# Side-chain replacements in a nanobody against a cyclic nucleotide-binding domain protein

The target is a cyclic nucleotide-binding domain-containing protein from Desulfocapsaceae.

Target sequence: MSWSQENGNRPVPELQQNLEILKEVPFFEGFPPEVMKLLAYLSVRGDYEEGDILFETGDDPGIAFAVVTGELAVYREGNKGEERLRSYNQGEFLGTFSLIGPMPSLFTMKATTTTRLLIVNREQFSKVMDQHKELGPLLRKAILKQLRRWEQANIEELESCCLQKVGVTLL

Starting nanobody, numbered sequentially along the chain: QVQLVESGGGLVQAEGSLRLSCLVSGDRISRSTLGWYRQAPGKQREFVARINIVDFTNYADSVRGRFTISKDNSKKTLYLQMGSLQPEDTAVYYCRLLRKSPYWGQGTQVTVSS

Predicted starting complex, target first:
């Protein structure tokens, strides 16, 4: 329940909740407070029922999003039909690279229960970044950090046979 | 419990235009991903266009630049504006609400003559 994330005994306004969610996203680290407030203002809530599809494989989603409540899962077409690969729960933020350019999805994303998202639209994000071009270096740094974390996780979690096939680094 | 009703199909000459409509019952249009699909005679149903809840759109390569998907939440209507129509666009066009058990309309025939 969104307002059940109250600060103490009073309800937190939705805009303030959005701001607090976005402030915790590493991708936006170092953004000025006025830019973060603008992003929070431009963000929208999306409500999904169990079974709703957000996007299918091949779609450019055009968004990034946080799971405010509920659960999403990603699916891939496999040998025995559709295969569930992973779930995403409250507090997770997805699709950051989709904010900076087209990212046709390699999977289908579905709500597995009643789910509320906070959605950042690429077109709105792009307009904000055009108005704040001084943030370009911060954005590039955030991208590199995220790629580095992904490489680190692969090195730590994948077996040698998988690393031999897919590669050890993007360098 | 969602019904989708397409309209606006018909016969049109090549290079012509047509606008399809899909009435979406209930209040699902504003909080759903919706799309247009088509099925030509003897072929499988194929994707044409999708629009998400923040109005971001995706198009099949074959229609990009010629077709425009849009919606009007107050009229509960999904649209497909089709321009520069060619004979290969001839098909039954379906609207779809994207979910695990999808809702489909009955379809509307579009025929493009040479």
């Amino acid at each position: 329940m969104s307002w059940s994330q109250e600060n103490g005994n009073r309800p937190v306004p939705e805009l303030q909740q959005n701001l607090e969610i976005l402030k915790e996203v590493p991708f936006f680290e170092g953004f000025p407070p006025e830019v973060m407030k603008l992003l929070a203002y431009l963000s929208v809530r999306g409500d999904y029922e169990e079974g709703d599809i957000l996007f299918e494989t091949g779609d450019d989603p055009g968004i990034a999003f946080a799971v405010v409540t509920g659960e999403l899962a990603v699916y891939r077409e496999g040998n025995k039909g559709e295969e569930r690969l992973r779930s995403y729960n409250q507090g997770e933020f997805l699709g950051t690279f989709s904010l900076i350019g087209p990212m046709p999805s390699l999977f289908t994303m579905k709500a597995t229960t009643t789910t509320r998202l906070l959605i950042v639209n690429r077109e709105q994000f792009s307009k904000v970044m055009d108005q704040h071009k001084e943030l370009g270096p911060l954005l590039r740094k955030a991208i590199l950090k995220q790629l580095r974390r992904w490489e680190q996780a692969n090195i730590e979690e994948l077996e040698s046979c998988c690393l031999q096939k897919v590669g050890v680094t993007l360098l | 419990q969602v019904q989708l009703v397409e309209s606006g199909g018909g016969l049109v000459q090549a290079e012509g235009s047509l606008r399809l409509s899909c009435l979406v019952s209930g209040d699902r249009i504003s909080r759903s991903t919706l799309g247009w699909y088509r099925q030509a005679p003897g072929k499988q149903r194929e994707f044409v266009a999708r629009i998400n809840i923040v109005d971001f759109t995706n198009y099949a390569d074959s229609v990009r630049g010629r077709f425009t998907i849009s919606k009007d939440n107050s009229k509960k209507t999904l649209y497909l504006q089709m321009g520069s129509l060619q004979p290969e666009d001839t098909a039954v066009y379906y609207c779809r609400l994207l979910r695990k058990s999808p809702y489909w309309g009955q379809g509307t025939q579009v025929t493009v003559s040479s």

All structures and binding effects described here are computed predictions, not measurements.

1. What does p.Arg50Tyr do to the starting design? In the binder's CDR2, Arg50 lies against target Glu56 and forms salt bridges with it and Asp59. The replacement is predicted to weaken binding greatly. No reliable binding pose emerges, plausibly because neutral tyrosine cannot balance these acidic residues.

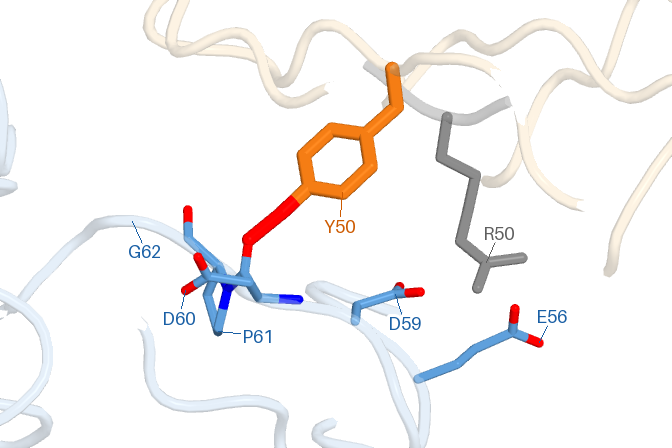
p.Arg50Tyr near target Glu56, Asp59 and Asp60, with the old side chain gray, the new one orange and target residues blue. The close-ups each come from a single predicted structure, whose polar contacts are dashed; the discussion ignores those that don't recur across predictions.

2. How does p.Arg50Glu fare, reversing the charge that pairs with target Glu56 and Asp59? Predicted binding is far weaker. The model cannot place this mutant with confidence, and repulsion between carboxylates is a likely reason.

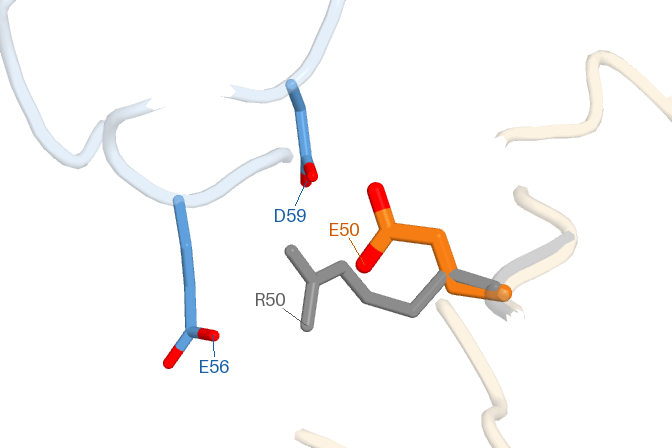
p.Arg50Glu overlaid on the earlier pose, with target Glu56 and Asp59.

3. What follows from p.Phe56Gln, where the CDR2 ring rests on target Asp60, Pro61 and Gly62? This mutant is predicted to strengthen binding and becomes the current lead. Gln56 still lies against Pro61 and Gly62 and adds a hydrogen bond to Asp60, while binder Val54 gains contact with target Asn121. An amide probably suits this acidic loop better than a hydrophobic ring.

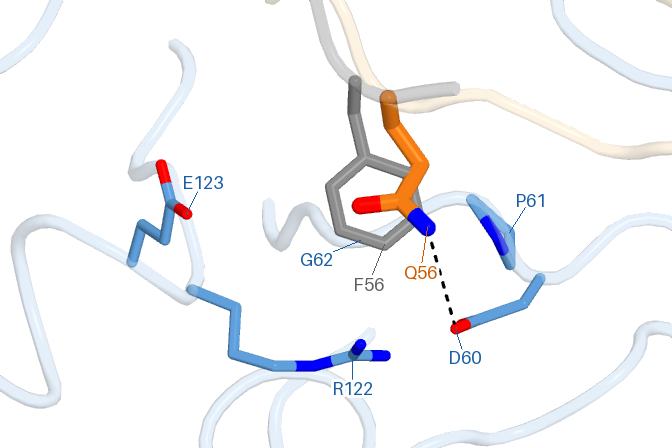
p.Phe56Gln with target Asp60, Pro61, Gly62, Arg122 and Glu123.

4. What is the effect of p.Leu98Gly in CDR3? Binder Leu98 makes a backbone-to-backbone hydrogen bond with target Ile53, and it nestles against Ile53 and Glu56. The replacement is predicted to weaken binding sharply, leaving the pose uncertain. Glycine can still offer the backbone bond, so lost packing or added flexibility may be responsible.

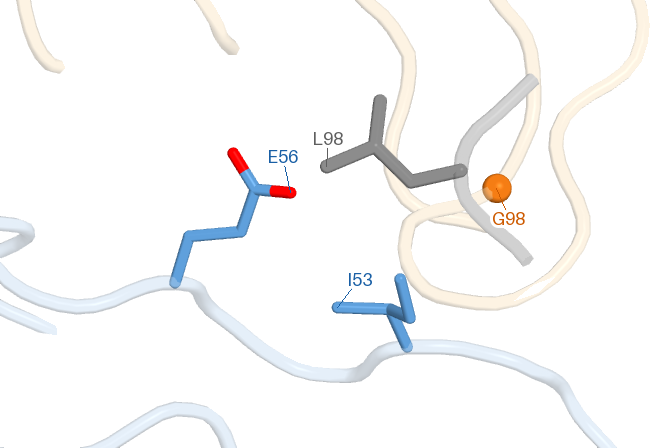
p.Leu98Gly overlaid on the earlier pose, with target Ile53 and Glu56.

5. How does the current lead respond to p.Asn52His? Binder Asn52, in CDR2, hydrogen-bonds to the backbone of target Pro61. A large loss of binding is predicted, with no dependable pose. The bulkier ring may not fit where the small amide reaches the backbone.

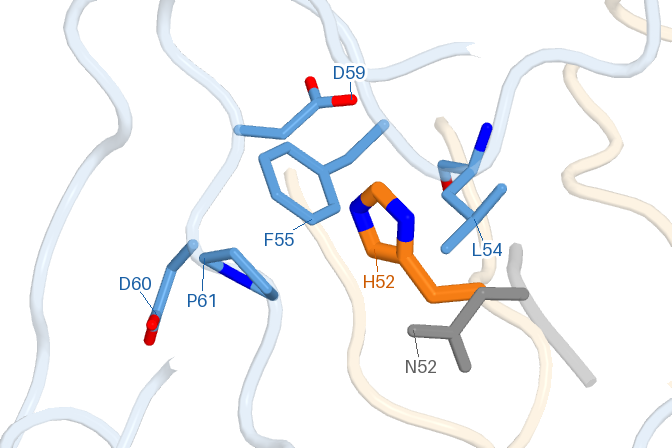
p.Asn52His with target Leu54, Phe55, Asp59, Asp60 and Pro61.

6. What about p.Leu98Ile, which puts an isomer in place of the leucine touching target Ile53 and Glu56? It is predicted to weaken binding greatly, and the complex is not confidently modelled. Hydrophobicity alone seems insufficient: branching next to the backbone may disturb the local fit.

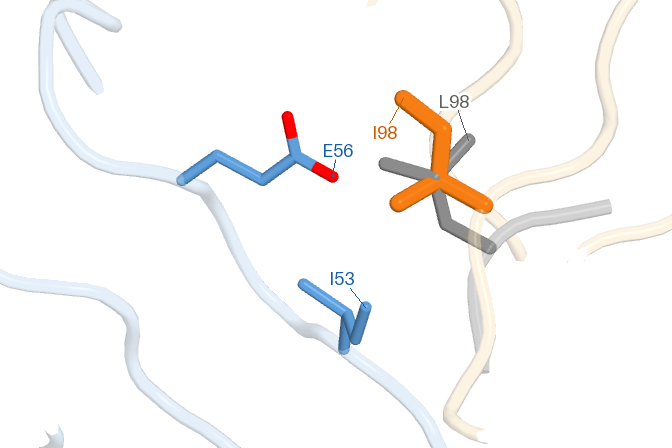
p.Leu98Ile with target Ile53 and Glu56.

7. What happens when p.Arg50Lys, p.Ile53Met and p.Leu98Asn are combined? Binder Arg50 pairs with target Glu56 and Asp59, binder Ile53 touches target Ile119, and binder Leu98 contacts target Ile53 and Glu56. Predicted binding drops steeply, and no convincing pose remains. Lysine's different reach or asparagine's polarity could matter, but this mutant cannot separate the causes.

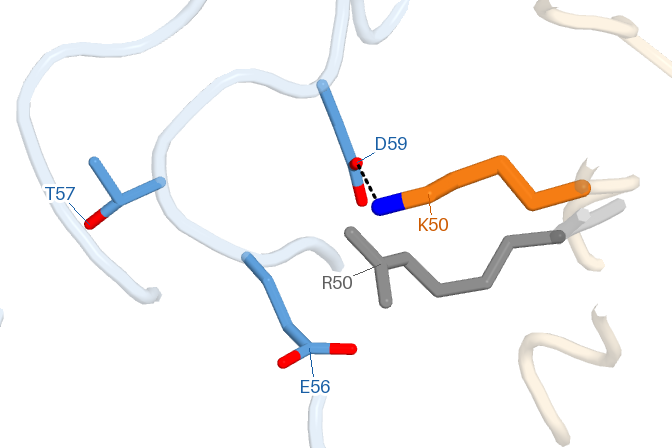
p.Arg50Lys with target Glu56, Thr57 and Asp59.

8. What does p.Ile53Met do alone, at the CDR2 contact with target Ile119? It is predicted to weaken binding, though less than the triple replacement. Met53 still touches Ile119, so the contacts do not explain the loss. A more flexible chain may simply fit less snugly.

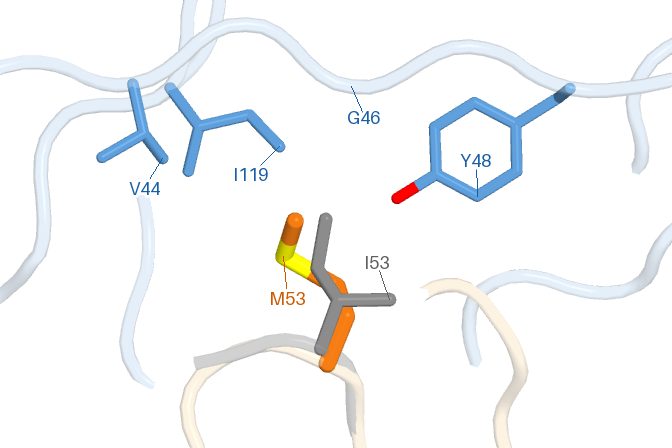
p.Ile53Met with target Val44, Gly46, Tyr48 and Ile119.

9. How do p.Thr33Leu, p.Gln56Asn and p.Leu98Asp act together? In CDR1, Thr33 hydrogen-bonds to the backbone of target Ile53 and Leu54. Binder Gln56 contacts target Asp60 through Gly62, and binder Leu98 meets target Ile53 and Glu56. The set is predicted to weaken binding greatly and gives no trustworthy pose. Aspartate near target Glu56 is one suspect, although none of the replacements is isolated.

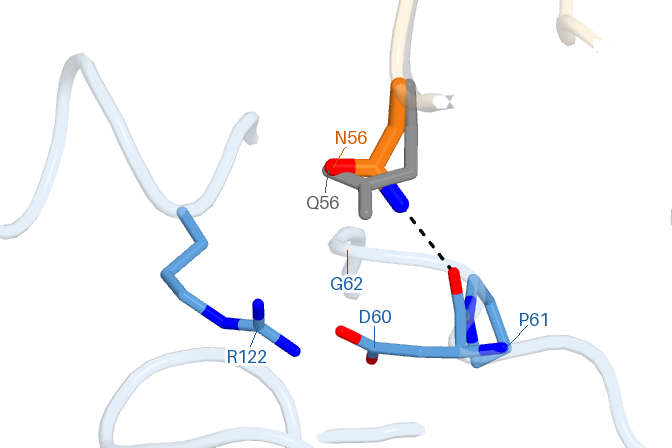
p.Gln56Asn with target Asp60, Pro61, Gly62 and Arg122.

10. What comes of p.Gln56His, p.Asn58Asp and p.Arg99Leu? Binder Gln56 hydrogen-bonds to target Asp60, while Asn58 lies along Asp59 and Asp60 and bonds to the latter's backbone. Binder Arg99 bonds to the backbone of target Glu50 and pairs with Asp52. Predicted binding is essentially unchanged, so the current lead stays. His56 hydrogen-bonds to target Glu123, Leu99 makes a backbone bond with target Ile53, and binder Lys100 takes over Arg99's partners. These gains may offset placing Asp58 near the like-charged Asp60 and losing Thr33's hydrogen bonds.

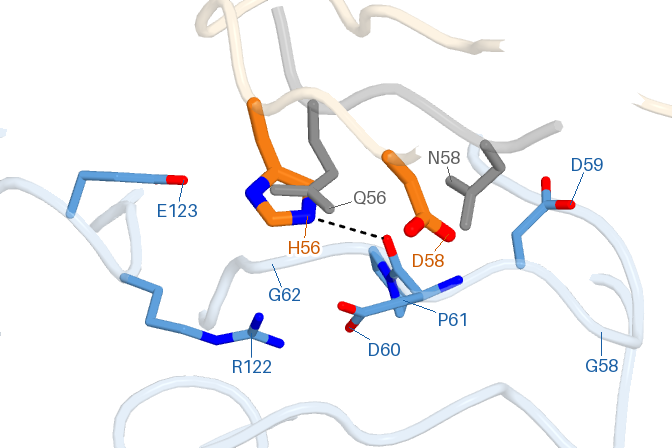
p.Gln56His and p.Asn58Asp with target Gly58 through Gly62, Arg122 and Glu123.

11. How does p.Arg28Lys affect binding? In CDR1, Arg28 forms salt bridges with target Glu49 and Asp52. The replacement is predicted to weaken binding severely, and the pose becomes unreliable. Since the charge is retained, arginine's reach and broad guanidinium group probably matter for engaging both acids.

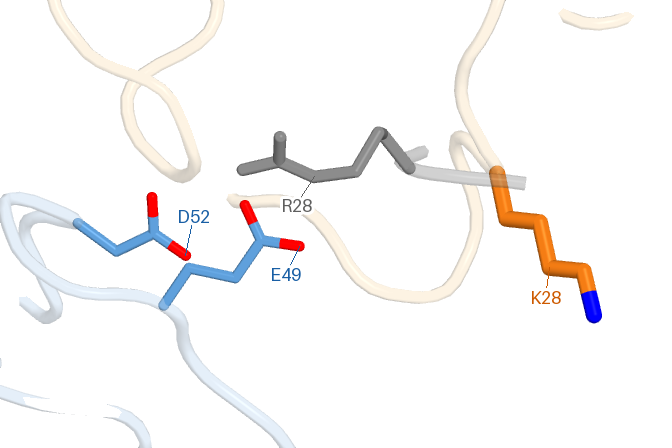
p.Arg28Lys with target Glu49 and Asp52.

12. What does p.Ser101Glu do at a CDR3 position with no stable target contact? It is predicted to strengthen binding, and this mutant becomes the current lead. Glu101 makes no lasting contact either, so the interface offers no direct explanation.

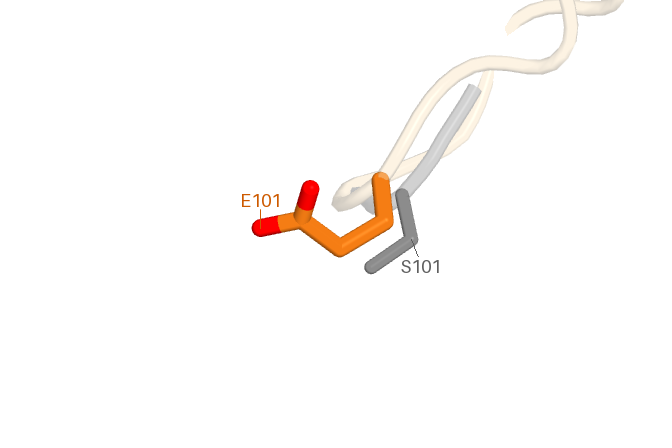
p.Ser101Glu, with no target residue close enough to draw.

13. How does p.Leu98Gly fare with Glu101 present? It again removes the side chain lying against target Ile53 and Glu56. Once more, predicted binding is far weaker and the pose is unresolved. Glu101 apparently does not make up for the missing leucine.

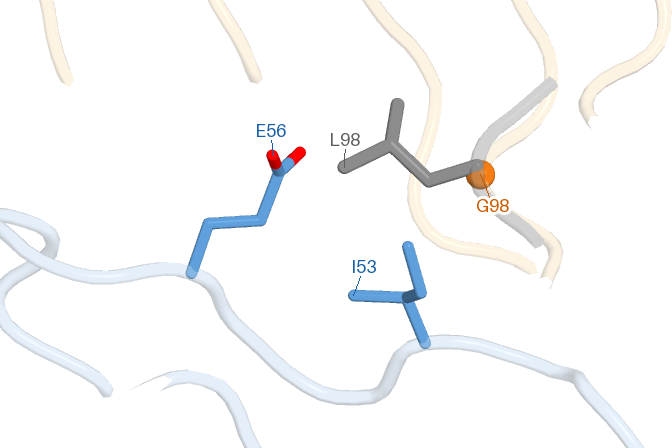
p.Leu98Gly with target Ile53 and Glu56.

14. What results from p.Arg28Ala, which trims away the group paired with target Glu49 and Asp52? This is predicted to weaken binding greatly. Ala28 has no persistent contact with the target. Together with the lysine mutant, this suggests that the site needs arginine's shape as well as its charge.

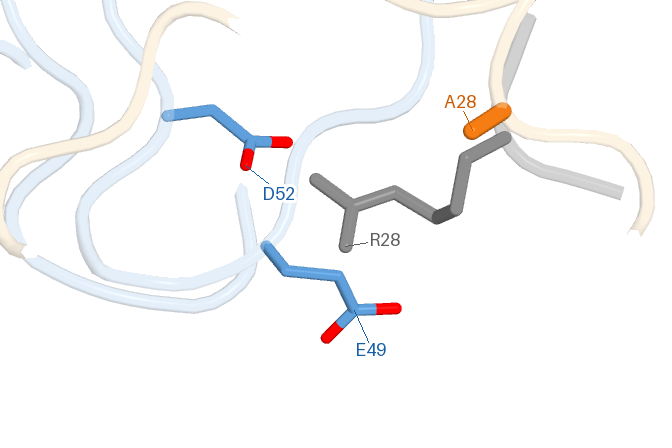
p.Arg28Ala with target Glu49 and Asp52.

15. What is the effect of p.Thr57Pro, at a CDR2 residue that does not consistently touch the target? Predicted binding stays about the same, and the replacement is not kept. Pro57 also stays clear of the target, and the loop seems to tolerate its rigid ring.

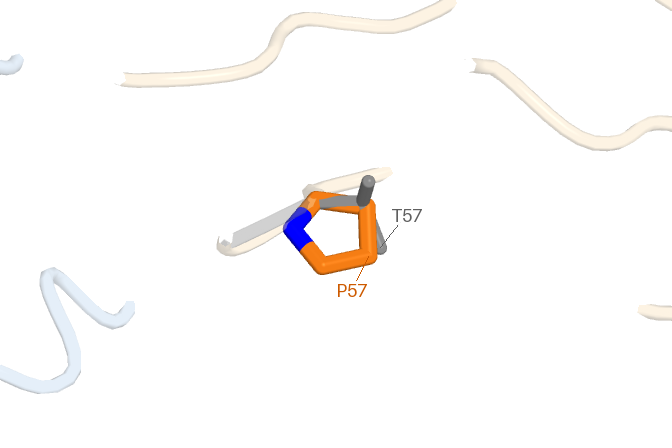
p.Thr57Pro, with no target residue near enough to show.

16. What do p.Thr33Leu, p.Thr57Pro and p.Leu98Gly do as a set? Binder Thr33 bonds to the backbone of target Ile53 and Leu54, Thr57 has no regular partner, and Leu98 contacts target Ile53 and Glu56. The combination is predicted to strengthen binding, and all three replacements enter the current lead. Leu33 settles against target Ile53 and Phe55, Gly98 keeps the backbone bond to Ile53, and Pro57 remains out of contact. Binder Lys100 gains a salt bridge to target Glu50, while Arg50 loses its bridge to Glu56 and binder Ile53 leaves target Ile119. Gly98 alone is strongly unfavorable, so Leu33 may supply the lost packing while glycine makes room for it. That is an inference, since Leu33 is never tested alone.

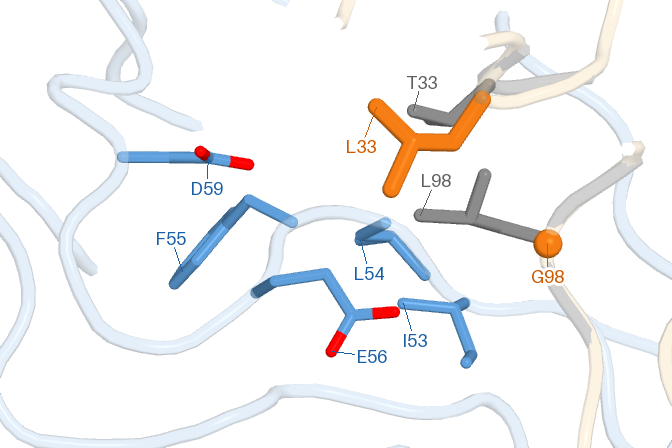
p.Thr33Leu and p.Leu98Gly with target Ile53 through Glu56 and Asp59.

17. How do p.Arg31His, p.Leu33Ile and p.Arg96Tyr change matters? Binder Arg31 (CDR1) and Arg96 (CDR3) form salt bridges with target Glu49 and Glu56 respectively, and Leu33 touches target Ile53 and Phe55. The mutant is predicted to weaken binding. His31 shifts to target Asp47 and bonds to its backbone, Ile33 keeps leucine's partners, and Tyr96 hydrogen-bonds to Glu56. Binder Arg50 regains its bridge to Glu56, and binder Ile53 returns to target Ile119. Trading charged pairs for neutral hydrogen bonds may explain the net loss, though no single replacement can be blamed.

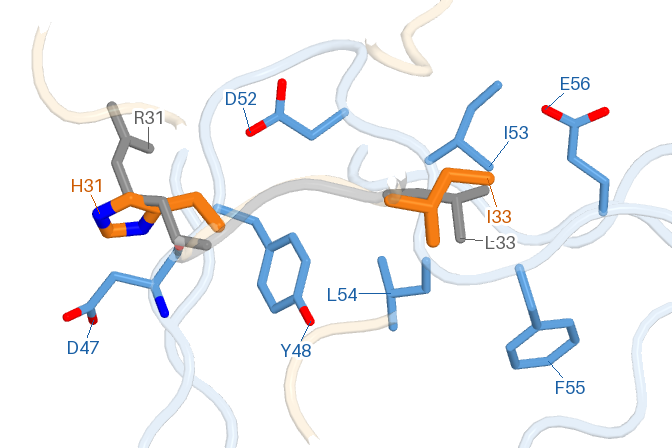
p.Leu33Ile and p.Arg31His with target Asp47, Tyr48 and Asp52 through Glu56.

18. What happens with p.Leu33Arg, p.Gln56Gly and p.Lys100Arg? Binder Leu33 covers target Ile53 and Phe55, and Gln56 now only rests on target Pro61 and Gly62. Binder Lys100 pairs with target Glu50 and lies against Gly51, sharing a backbone hydrogen bond with it. Binding is predicted to weaken greatly, with no credible pose. A charge on the hydrophobic patch and lost packing at position 56 are both possible causes.

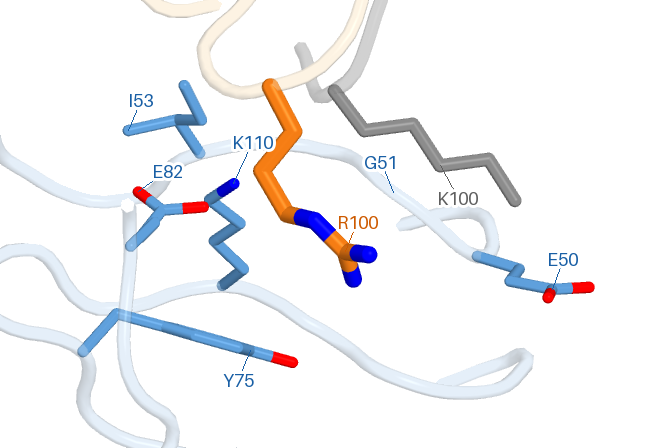
p.Lys100Arg overlaid on the earlier pose, with target Glu50, Gly51, Ile53, Tyr75, Glu82 and Lys110.

The best design overall is mutant 16, carrying p.Thr33Leu, p.Phe56Gln, p.Thr57Pro, p.Leu98Gly and p.Ser101Glu. It is predicted to bind far more strongly than the starting nanobody, and its interface is modelled with confidence.

Final sequence: QVQLVESGGGLVQAEGSLRLSCLVSGDRISRSLLGWYRQAPGKQREFVARINIVDQPNYADSVRGRFTISKDNSKKTLYLQMGSLQPEDTAVYYCRLGRKEPYWGQGTQVTVSS

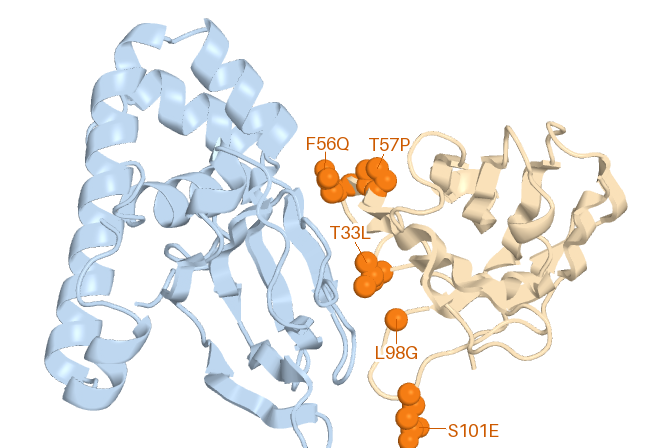
The final complex, with the target pale blue, the binder pale orange and side chains that differ from the start shown as orange spheres.

The predictions favor a binder that meets the target's acidic loop, from Glu49 to Gly62, with well-placed positive charges. Arginine is preferred at binder position 28, facing Glu49 and Asp52, and at 50, facing Glu56 and Asp59. Arg31, Arg96, Arg99 and Lys100 add further salt bridges, though none is tested alone.

Target Ile53 appears to need a hydrophobic partner, either binder Leu98 or Leu33 accompanied by Gly98, along with the backbone bond from position 98. Near target Asp60 and Pro61, the predictions favor amides at binder positions 52 and 56, with Asn58 alongside. Isoleucine beats methionine at binder position 53, and Glu101 is favored for unexplained reasons.

The modelled results argue against losing or reversing the charge at binder position 50, shortening Arg28, putting histidine at 52, or changing Leu98 on its own. Even conservative replacements can be costly here, while one that is unfavorable alone can suit the site once a neighbor changes too.